Side-chain swaps in a nanobody against an Actinomycetes anti-sigma factor

Target, the anti-sigma factor: MTEHSPAPADIQVVRIDELPTFEVTPGITGRLLPATDLIRAWAYDFAPGTRWPTTDHHVLEERYYVASGEIDDNGTTYPAGTYVVFSPGTSHRPGSTAGGRMIGLSDARDPGEPVTG

Starting nanobody, numbered sequentially along its chain: QVQLVESGGGLVQPGGSLRLSCVASGFTFSPGVIIVMGWFRQAPGKEREGLSLIELGPIGTTSYSDSVKGRFTISRDNAKNTVYLQMNSLKPEDTAVYYCVAFELVSMISYSYWGQGTQVTVSS

In silico complex, binder last:
């Protein structure tokens, strides 16, 4: 249900490029940004020619910002500087032909749905 | 519910070593769920710093921040549900509270869990 962080300082500051990484799928690298009981956050780097491995279904609101390059999503290409809001019940499977970075936020109460094979 | 319990902190002289342990429970591997564990630290008045991550999948890929690469080694023991941080060549600058962290990625949504932290003090 509710995830908990330790009782941090009032202000949490990280340098995204200095965060450790993990692989989502070949060519897509994740970094986990600090989260709170209200907001989950992440950064994903898409190498050219990559796409999220599955369709993402939003139980609650999600948003992302295209920090560099471009993100191809739902038939549209979003260049750097684009801010996107997804209402509950929407879905997408983002990718990037040219490569790009998204910085995302979602409601911390969103349970997500595991992908089954 | 995921729970993380750290141990192994303490006082050590410069140049010394410590090994931190983090025992995890509550994870269930499923297709489409990525689980990563690792270590962050925070000294008073400083930014929270990510140190090292290890993926819990079959390959077990590791990563390190530049500040600790070559001095710290992350490892896991699946039979004990434990992740370790071997810290060598410790410096006064390594003094901090060290947190075990775990991240579940379900689709694009991340979940994070944190231990209570263990104090590491490097001083004469």
């Amino acid at each position: 249900m509710t995830e908990h962080s330790p009782a941090p300082a009032d202000i949490q500051v990280v340098r995204i490029d200095e965060l450790p990484t993990f692989e989502v799928t070949p060519g897509i690298t994740g970094r986990l940004l600090p989260a709170t009981d209200l907001i989950r956050a992440w950064a994903y780097d898409f190498a050219p020619g990559t796409r999220w491995p599955t369709t993402d279904h939003h139980v609650l609101e999600e948003r992302y910002y295209v920090a560099s390059g471009e993100i191809d999503d739902n038939g549209t290409t979003y260049p750097a500087g684009t801010y996107v809001v997804f209402s509950p019940g929407t879905s997408h499977r983002p990718g990037s032909t040219a490569g790009g970075r998204m910085i995302g936020l979602s409601d911390a109460r969103d349970p997500g749905e595991p992908v089954t094979g | 519910q995921v729970q993380l319990v750290e141990s192994g902190g303490g006082l050590v002289q410069p140049g010394g070593s410590l090994r931190l342990s983090c025992v995890a429970s509550g994870f269930t591997f499923s297709p489409g769920v990525i689980i990563v564990m690792g270590w962050f630290r925070q000294a008073p008045g400083k930014e929270r710093e990510g140190l090292s991550l290890i993926e819990l999948g079959p390959i077990g890929t590791t990563s390190y921040s530049d500040s600790v690469k070559g001095r710290f080694t992350i490892s896991r023991d699946n039979a004990k549900n434990t992740v370790y941080l071997q810290m060598n060549s410790l410096k006064p600058e390594d003094t901090a509270v060290y947190y075990c962290v775990a991240f579940e990625l379900v689709s694009m949504i991340s979940y994070s869990y944190w231990g209570q932290g263990t104090q590491v003090t490097v001083s004469s």

Every structure and outcome here reflects a computed picture of the interface, not a laboratory measurement.

1. The binder's Leu53 rests against target Pro20 and Thr21. What does swapping leucine 53 to tyrosine do? The variant underperforms the starting design in silico, so the start remains the baseline. No reliable binding mode emerges; the ring may be too bulky here.

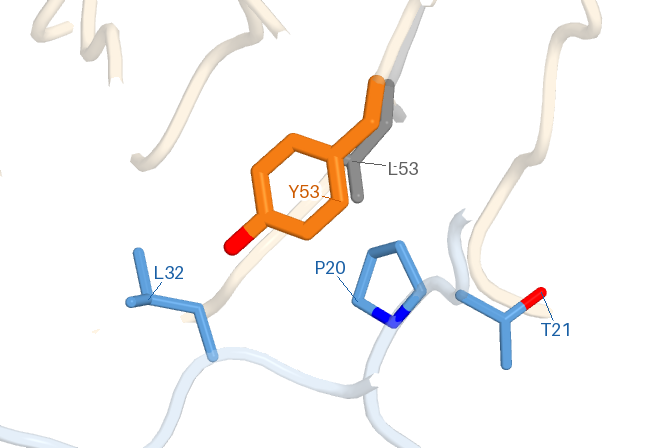
Leucine 53 to tyrosine, with the old side chain gray, the new one orange, and target Pro20, Thr21 and Leu32 blue. Here and below, any dashes link polar atoms that lie close in one sampled model; the discussion ignores those that don't recur across predictions.

2. Binder Val36 touches target Phe22, while binder Tyr111 hydrogen-bonds to the target backbone at Asp110, Pro111 and Gly112. How do valine 36 to leucine and tyrosine 111 to lysine fare together? They are computed to be unfavorable. The nanobody cannot be placed with confidence, and neither swap can be blamed alone.

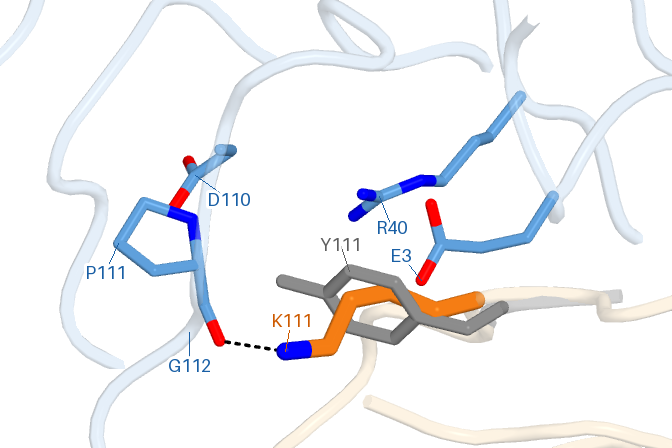
Tyrosine 111 to lysine, near target Arg40, Asp110, Pro111 and Gly112.

3. Binder Ser112 only grazes target His4, Ser5, Ala35 and Arg40. What follows from serine 112 to glutamine? The swap is expected to enhance affinity and joins the baseline. Glutamine contacts target Leu32 and Ala35 and hydrogen-bonds to the Leu33 backbone, while its own backbone bonds to target Glu3. Its length probably bridges a gap that serine cannot.

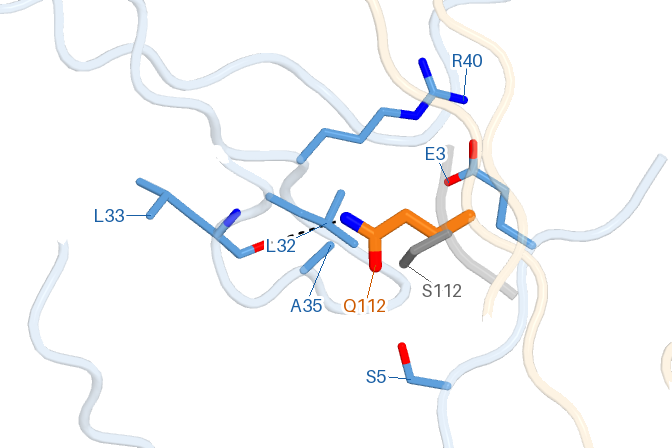
Serine 112 to glutamine, with target Glu3, Leu32, Leu33 and Ala35.

4. Binder Phe103 lies against target Phe22 and Leu32. Does phenylalanine 103 to proline matter? It is predicted to be harmless, and the baseline stands. Proline keeps only Leu32, but binder Ile35 picks up target Phe22, which may compensate for the missing aromatic ring.

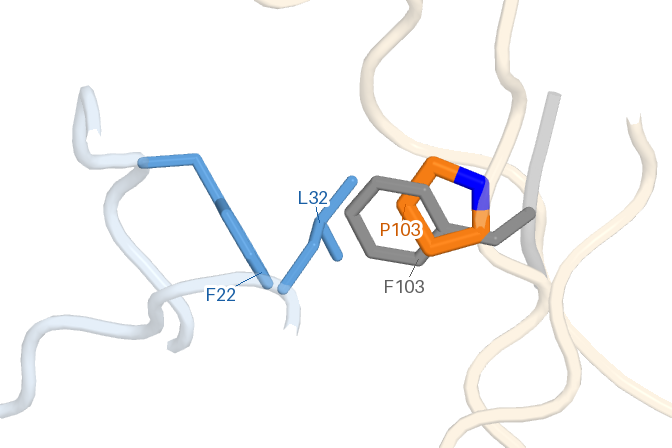
Phenylalanine 103 to proline, beside target Phe22 and Leu32.

5. Binder Ile34 and Leu105 both touch target Val24, and Leu105 also reaches target Trp52. What about isoleucine 34 to methionine with leucine 105 to proline? The pair is expected to reduce affinity. The nanobody shifts, methionine finds no lasting partner, and proline meets target Phe22 instead. Lost hydrophobic packing from either swap could be responsible.

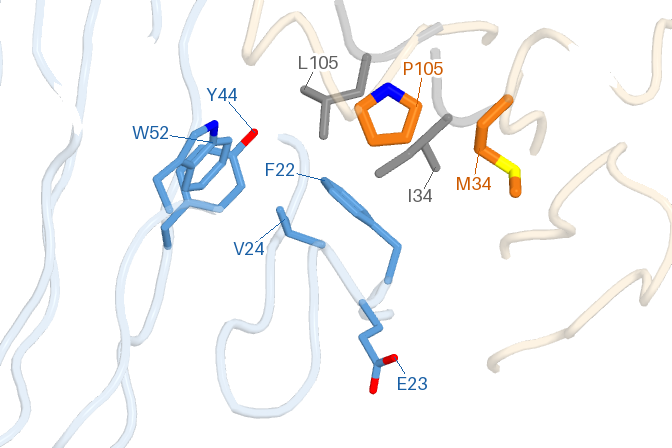
Leucine 105 to proline and isoleucine 34 to methionine, with target Phe22, Val24 and Trp52.

6. Binder Ile109 contacts target Arg40 and Asp110; binder Gln112 engages target Glu3, Leu32, Leu33 and Ala35. What comes of isoleucine 109 to tyrosine plus glutamine 112 to tyrosine? Predicted affinity is about unchanged, and neither is kept. The new Tyr109 touches target Arg40 and Trp42 and bonds to the Asp110 backbone. Binder Tyr112 still reaches target Leu32 and the Leu33 backbone, perhaps preserving what matters there.

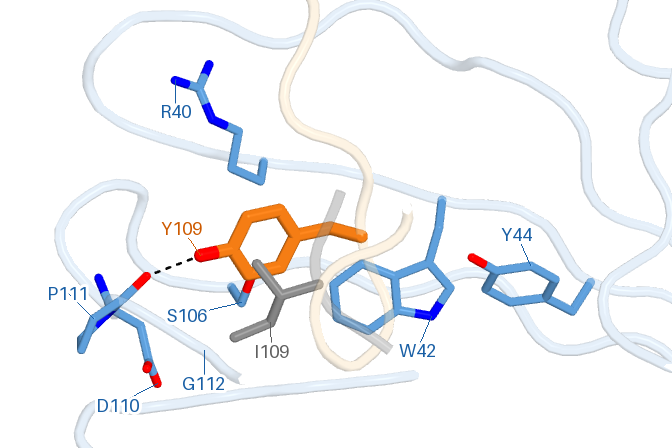
Isoleucine 109 to tyrosine, near target Arg40, Trp42 and Asp110.

7. In the baseline, binder Leu53 covers target Pro20, Thr21 and Phe22. How does leucine 53 to arginine compare? It underperforms by a wide margin in silico, and no dependable placement is found. Taken with the tyrosine result, this suggests that the largely nonpolar patch prefers a compact hydrophobic side chain.

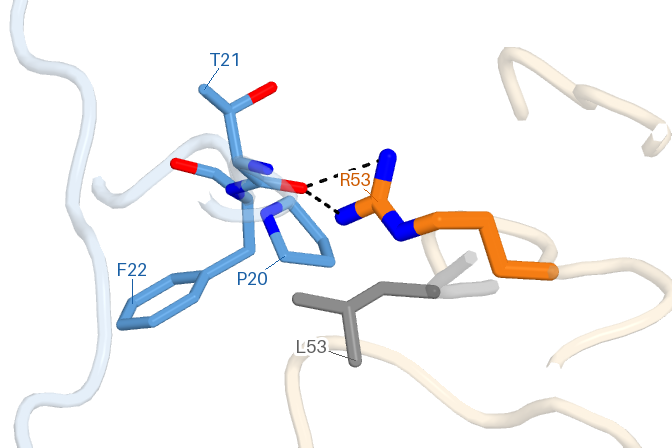
Leucine 53 to arginine, beside target Pro20, Thr21 and Phe22.

8. Binder Tyr111 leans on target Arg40 and Pro111 and bonds to the backbone from Asp110 to Gly112; binder Gln112 holds the target's Leu32 region. What if the swaps are tyrosine 111 to phenylalanine and glutamine 112 to serine? The combination is computed to be strongly unfavorable, with no trustworthy pose. Serine undoes the gain of trial 3, and removing tyrosine's hydrogen-bonding hydroxyl plausibly adds to the cost.

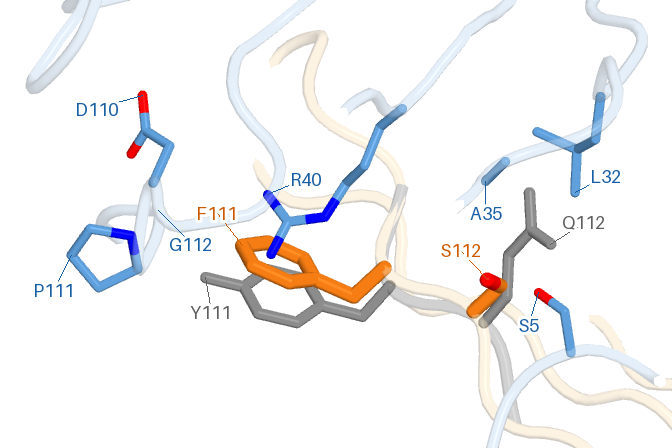
Tyrosine 111 to phenylalanine and glutamine 112 to serine, with target Leu32, Arg40 and Asp110.

9. Binder Met108 nestles among target Tyr44, Trp52, Asp56, His92, Pro94 and Met102, while binder Gln112 bonds to the target's Leu33 backbone. What do methionine 108 to arginine and glutamine 112 to glutamate do? They are predicted to be very harmful. The modelled complex is too uncertain to read. Burying arginine's charge could be costly, as could losing glutamine's hydrogen-bond donor.

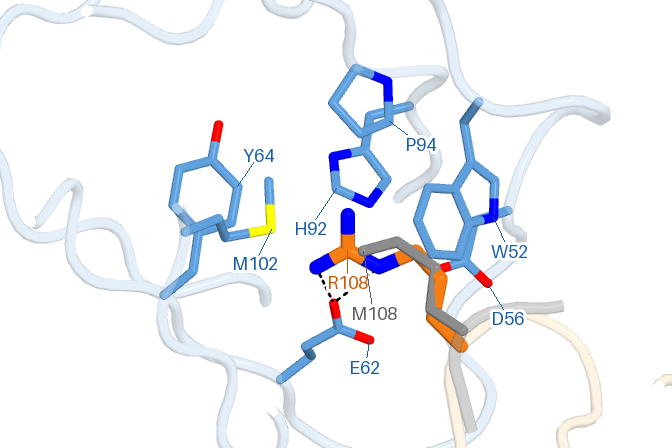
Methionine 108 to arginine, among target Trp52, Asp56, Pro94 and Met102.

10. Binder Met108 fills that pocket and also bonds through its backbone to target Tyr44. How does methionine 108 to isoleucine fare alone? It underperforms the baseline in silico. The backbone bond survives, but contact with target His92 and Pro94 disappears, suggesting that the shorter, branched chain does not reach deep enough.

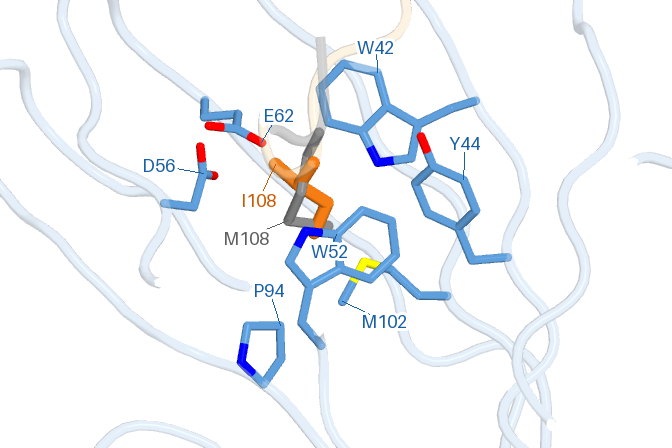
Methionine 108 to isoleucine, among target Tyr44, Trp52, Pro94 and Met102.

11. Binder Phe103 touches target Phe22 and Leu32, and binder Tyr111 grips the target backbone around Pro111. What results from phenylalanine 103 to tryptophan with tyrosine 111 to serine? Affinity is expected to fall. Tryptophan retains only Leu32, and serine trades the backbone bonds for one to target Arg40. Since position 103 tolerates proline, the missing tyrosine is the likelier cause, though it is not isolated.

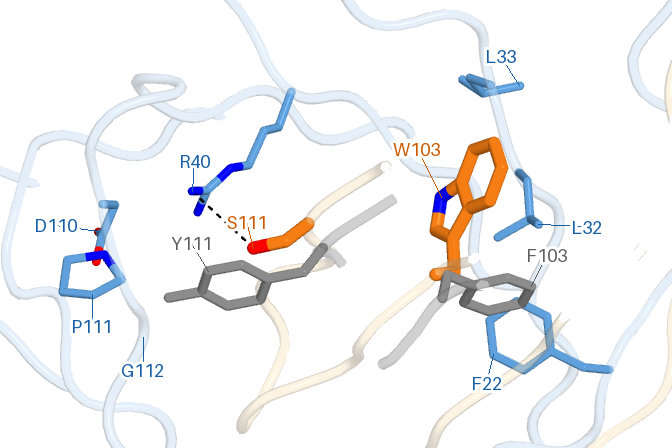
Tyrosine 111 to serine and phenylalanine 103 to tryptophan, with target Phe22, Leu32, Arg40 and Pro111.

12. Binder Glu55 sits against target Phe22 and Glu23, bonding to the latter's backbone. What is the effect of glutamate 55 to asparagine? It is predicted to be helpful and enters the baseline. Asparagine merely brushes Glu23, so contacts do not explain the gain. Relief of repulsion between the two glutamates is one possibility.

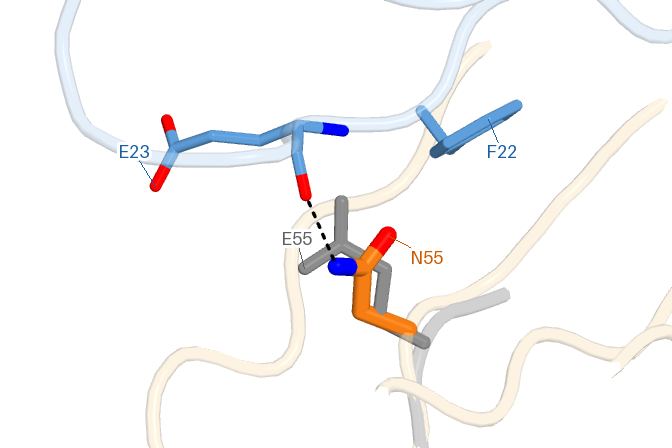
Glutamate 55 to asparagine, beside target Phe22 and Glu23.

13. Binder Ser107 hydrogen-bonds to target Asp56, beside the pocket holding binder Met108. How do serine 107 to glutamine and methionine 108 to phenylalanine perform? They are expected to reduce affinity sharply. Yet glutamine adds bonds to target Trp52, Thr55 and His57, and phenylalanine adds target Trp42 and Glu62. Apart from binder Gln112 losing its bond to target Glu3, the contacts offer little explanation.

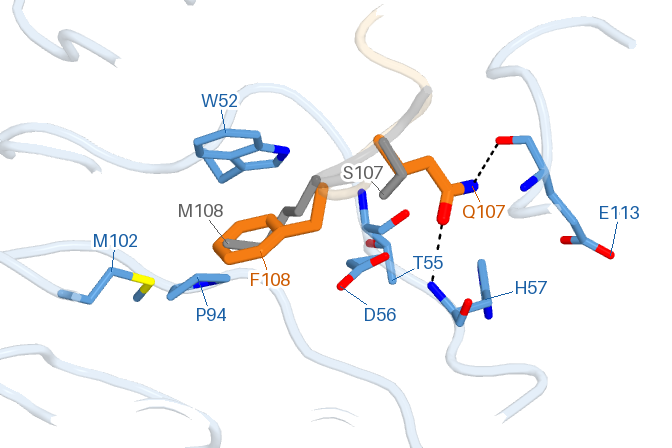
Methionine 108 to phenylalanine and serine 107 to glutamine, with target Trp52, Thr55, Asp56 and His57.

14. With binder Ser107 bonded to target Asp56, what does serine 107 to glycine change? The swap is computed to be neutral and is not adopted here. Glycine only skims target Trp52, Asp56 and Glu113, so the serine's hydrogen bond appears dispensable.

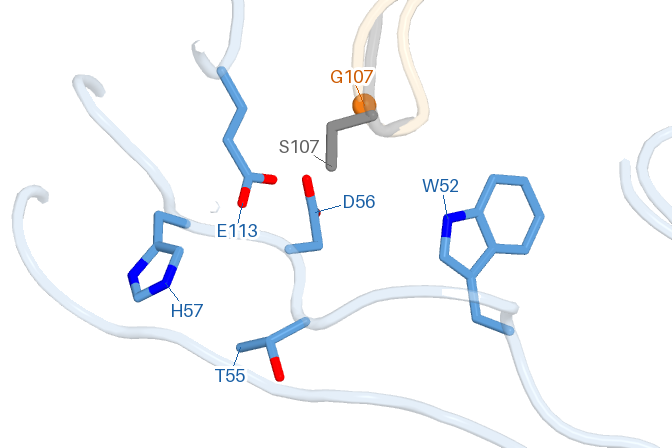
Serine 107 to glycine, near target Trp52, Asp56 and Glu113.

15. Binder Met108 now contacts target Tyr44, Trp52, Asp56, Pro94 and Met102. How does methionine 108 to isoleucine behave on this baseline? It is computed to be highly unfavorable. Isoleucine gains target Trp42 but again misses Pro94, and binder Gln112 and Tyr113 let go of target Glu3. Shape seems to matter as well as hydrophobicity.

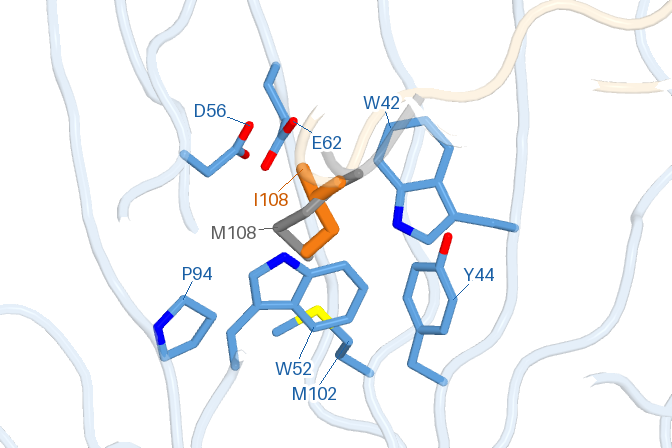
Methionine 108 to isoleucine, with target Trp42, Tyr44, Asp56 and Pro94.

16. Binder Gln112 touches target Leu32 and bonds to Glu3 and the Leu33 backbone. What about glutamine 112 to asparagine? The variant greatly underperforms in silico. Both bonds vanish, leaving faint contact with target Glu3, Leu32 and Ala35. The same amide on a chain one carbon shorter apparently cannot reach.

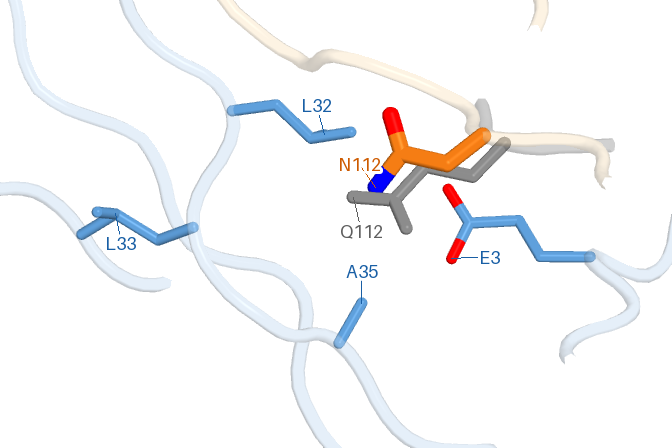
Glutamine 112 to asparagine, with target Glu3, Leu32, Leu33 and Ala35.

17. Binder Glu104 touches target Met1, and binder Ser107 bonds to target Asp56. What happens with glutamate 104 to arginine and serine 107 to glycine? The pair outperforms the baseline in silico, and both swaps are kept. Arginine has no consistent partner and glycine makes little contact, though binder Phe40 and Val101 gain target Leu19 and Leu32, respectively. Glycine alone is neutral in trial 14, which points to arginine, perhaps because its charge suits this acidic target.

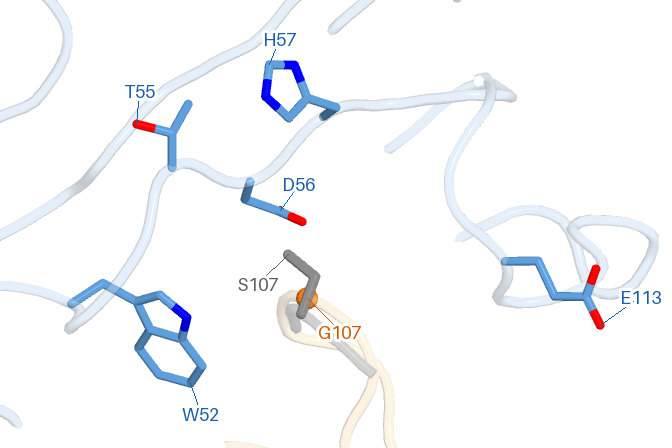
Serine 107 to glycine, beside target Trp52 and Asp56.

18. Binder Leu105 spans target Val24 and Trp52, and binder Met108 occupies its pocket, reaching target Met102. Where do leucine 105 to isoleucine and methionine 108 to tyrosine lead? Together they are predicted to be severely harmful, leaving the baseline in place. Isoleucine exchanges both partners for target Phe22, while tyrosine gains target His92 but loses Met102. Either change in shape might spoil the fit.

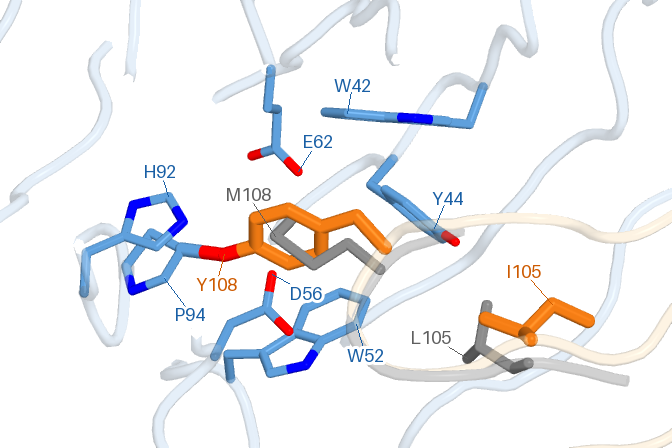
Methionine 108 to tyrosine and leucine 105 to isoleucine, with target Tyr44, Trp52, His92 and Pro94.

The best design comes from trial 17 and carries glutamate 55 to asparagine, glutamate 104 to arginine, serine 107 to glycine and serine 112 to glutamine. It far outperforms the start in silico, with a moderately confident predicted interface.

Its sequence: QVQLVESGGGLVQPGGSLRLSCVASGFTFSPGVIIVMGWFRQAPGKEREGLSLINLGPIGTTSYSDSVKGRFTISRDNAKNTVYLQMNSLKPEDTAVYYCVAFRLVGMISYQYWGQGTQVTVSS

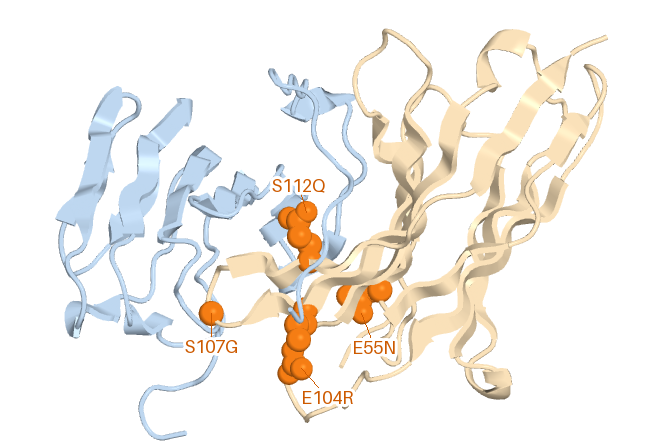
The final complex, with the target pale blue, the binder pale orange, and side chains that differ from the start as orange spheres.

The predictions favor an interface carried mainly by the binder's CDR3 loop. They prefer flexible, unbranched methionine at 108, in the pocket lined by target Tyr44, Trp52, Pro94 and Met102. They also favor tyrosine at 111, bonding to the target backbone, and a side chain at 112, such as glutamine, long enough to reach target Leu32 and Leu33. Leucines at 53 and 105 suit the nonpolar patches around target Phe22 and Val24, although the evidence for 105 and 111 comes only from paired swaps.

Replacing the binder's acidic residues at 55 and 104 looks useful, while 103 tolerates proline and 107 glycine. The predictions argue against tyrosine or arginine at 53, short side chains at 112 and isoleucine at 108, and every pair that puts a ring or a charge at 108 also fares poorly.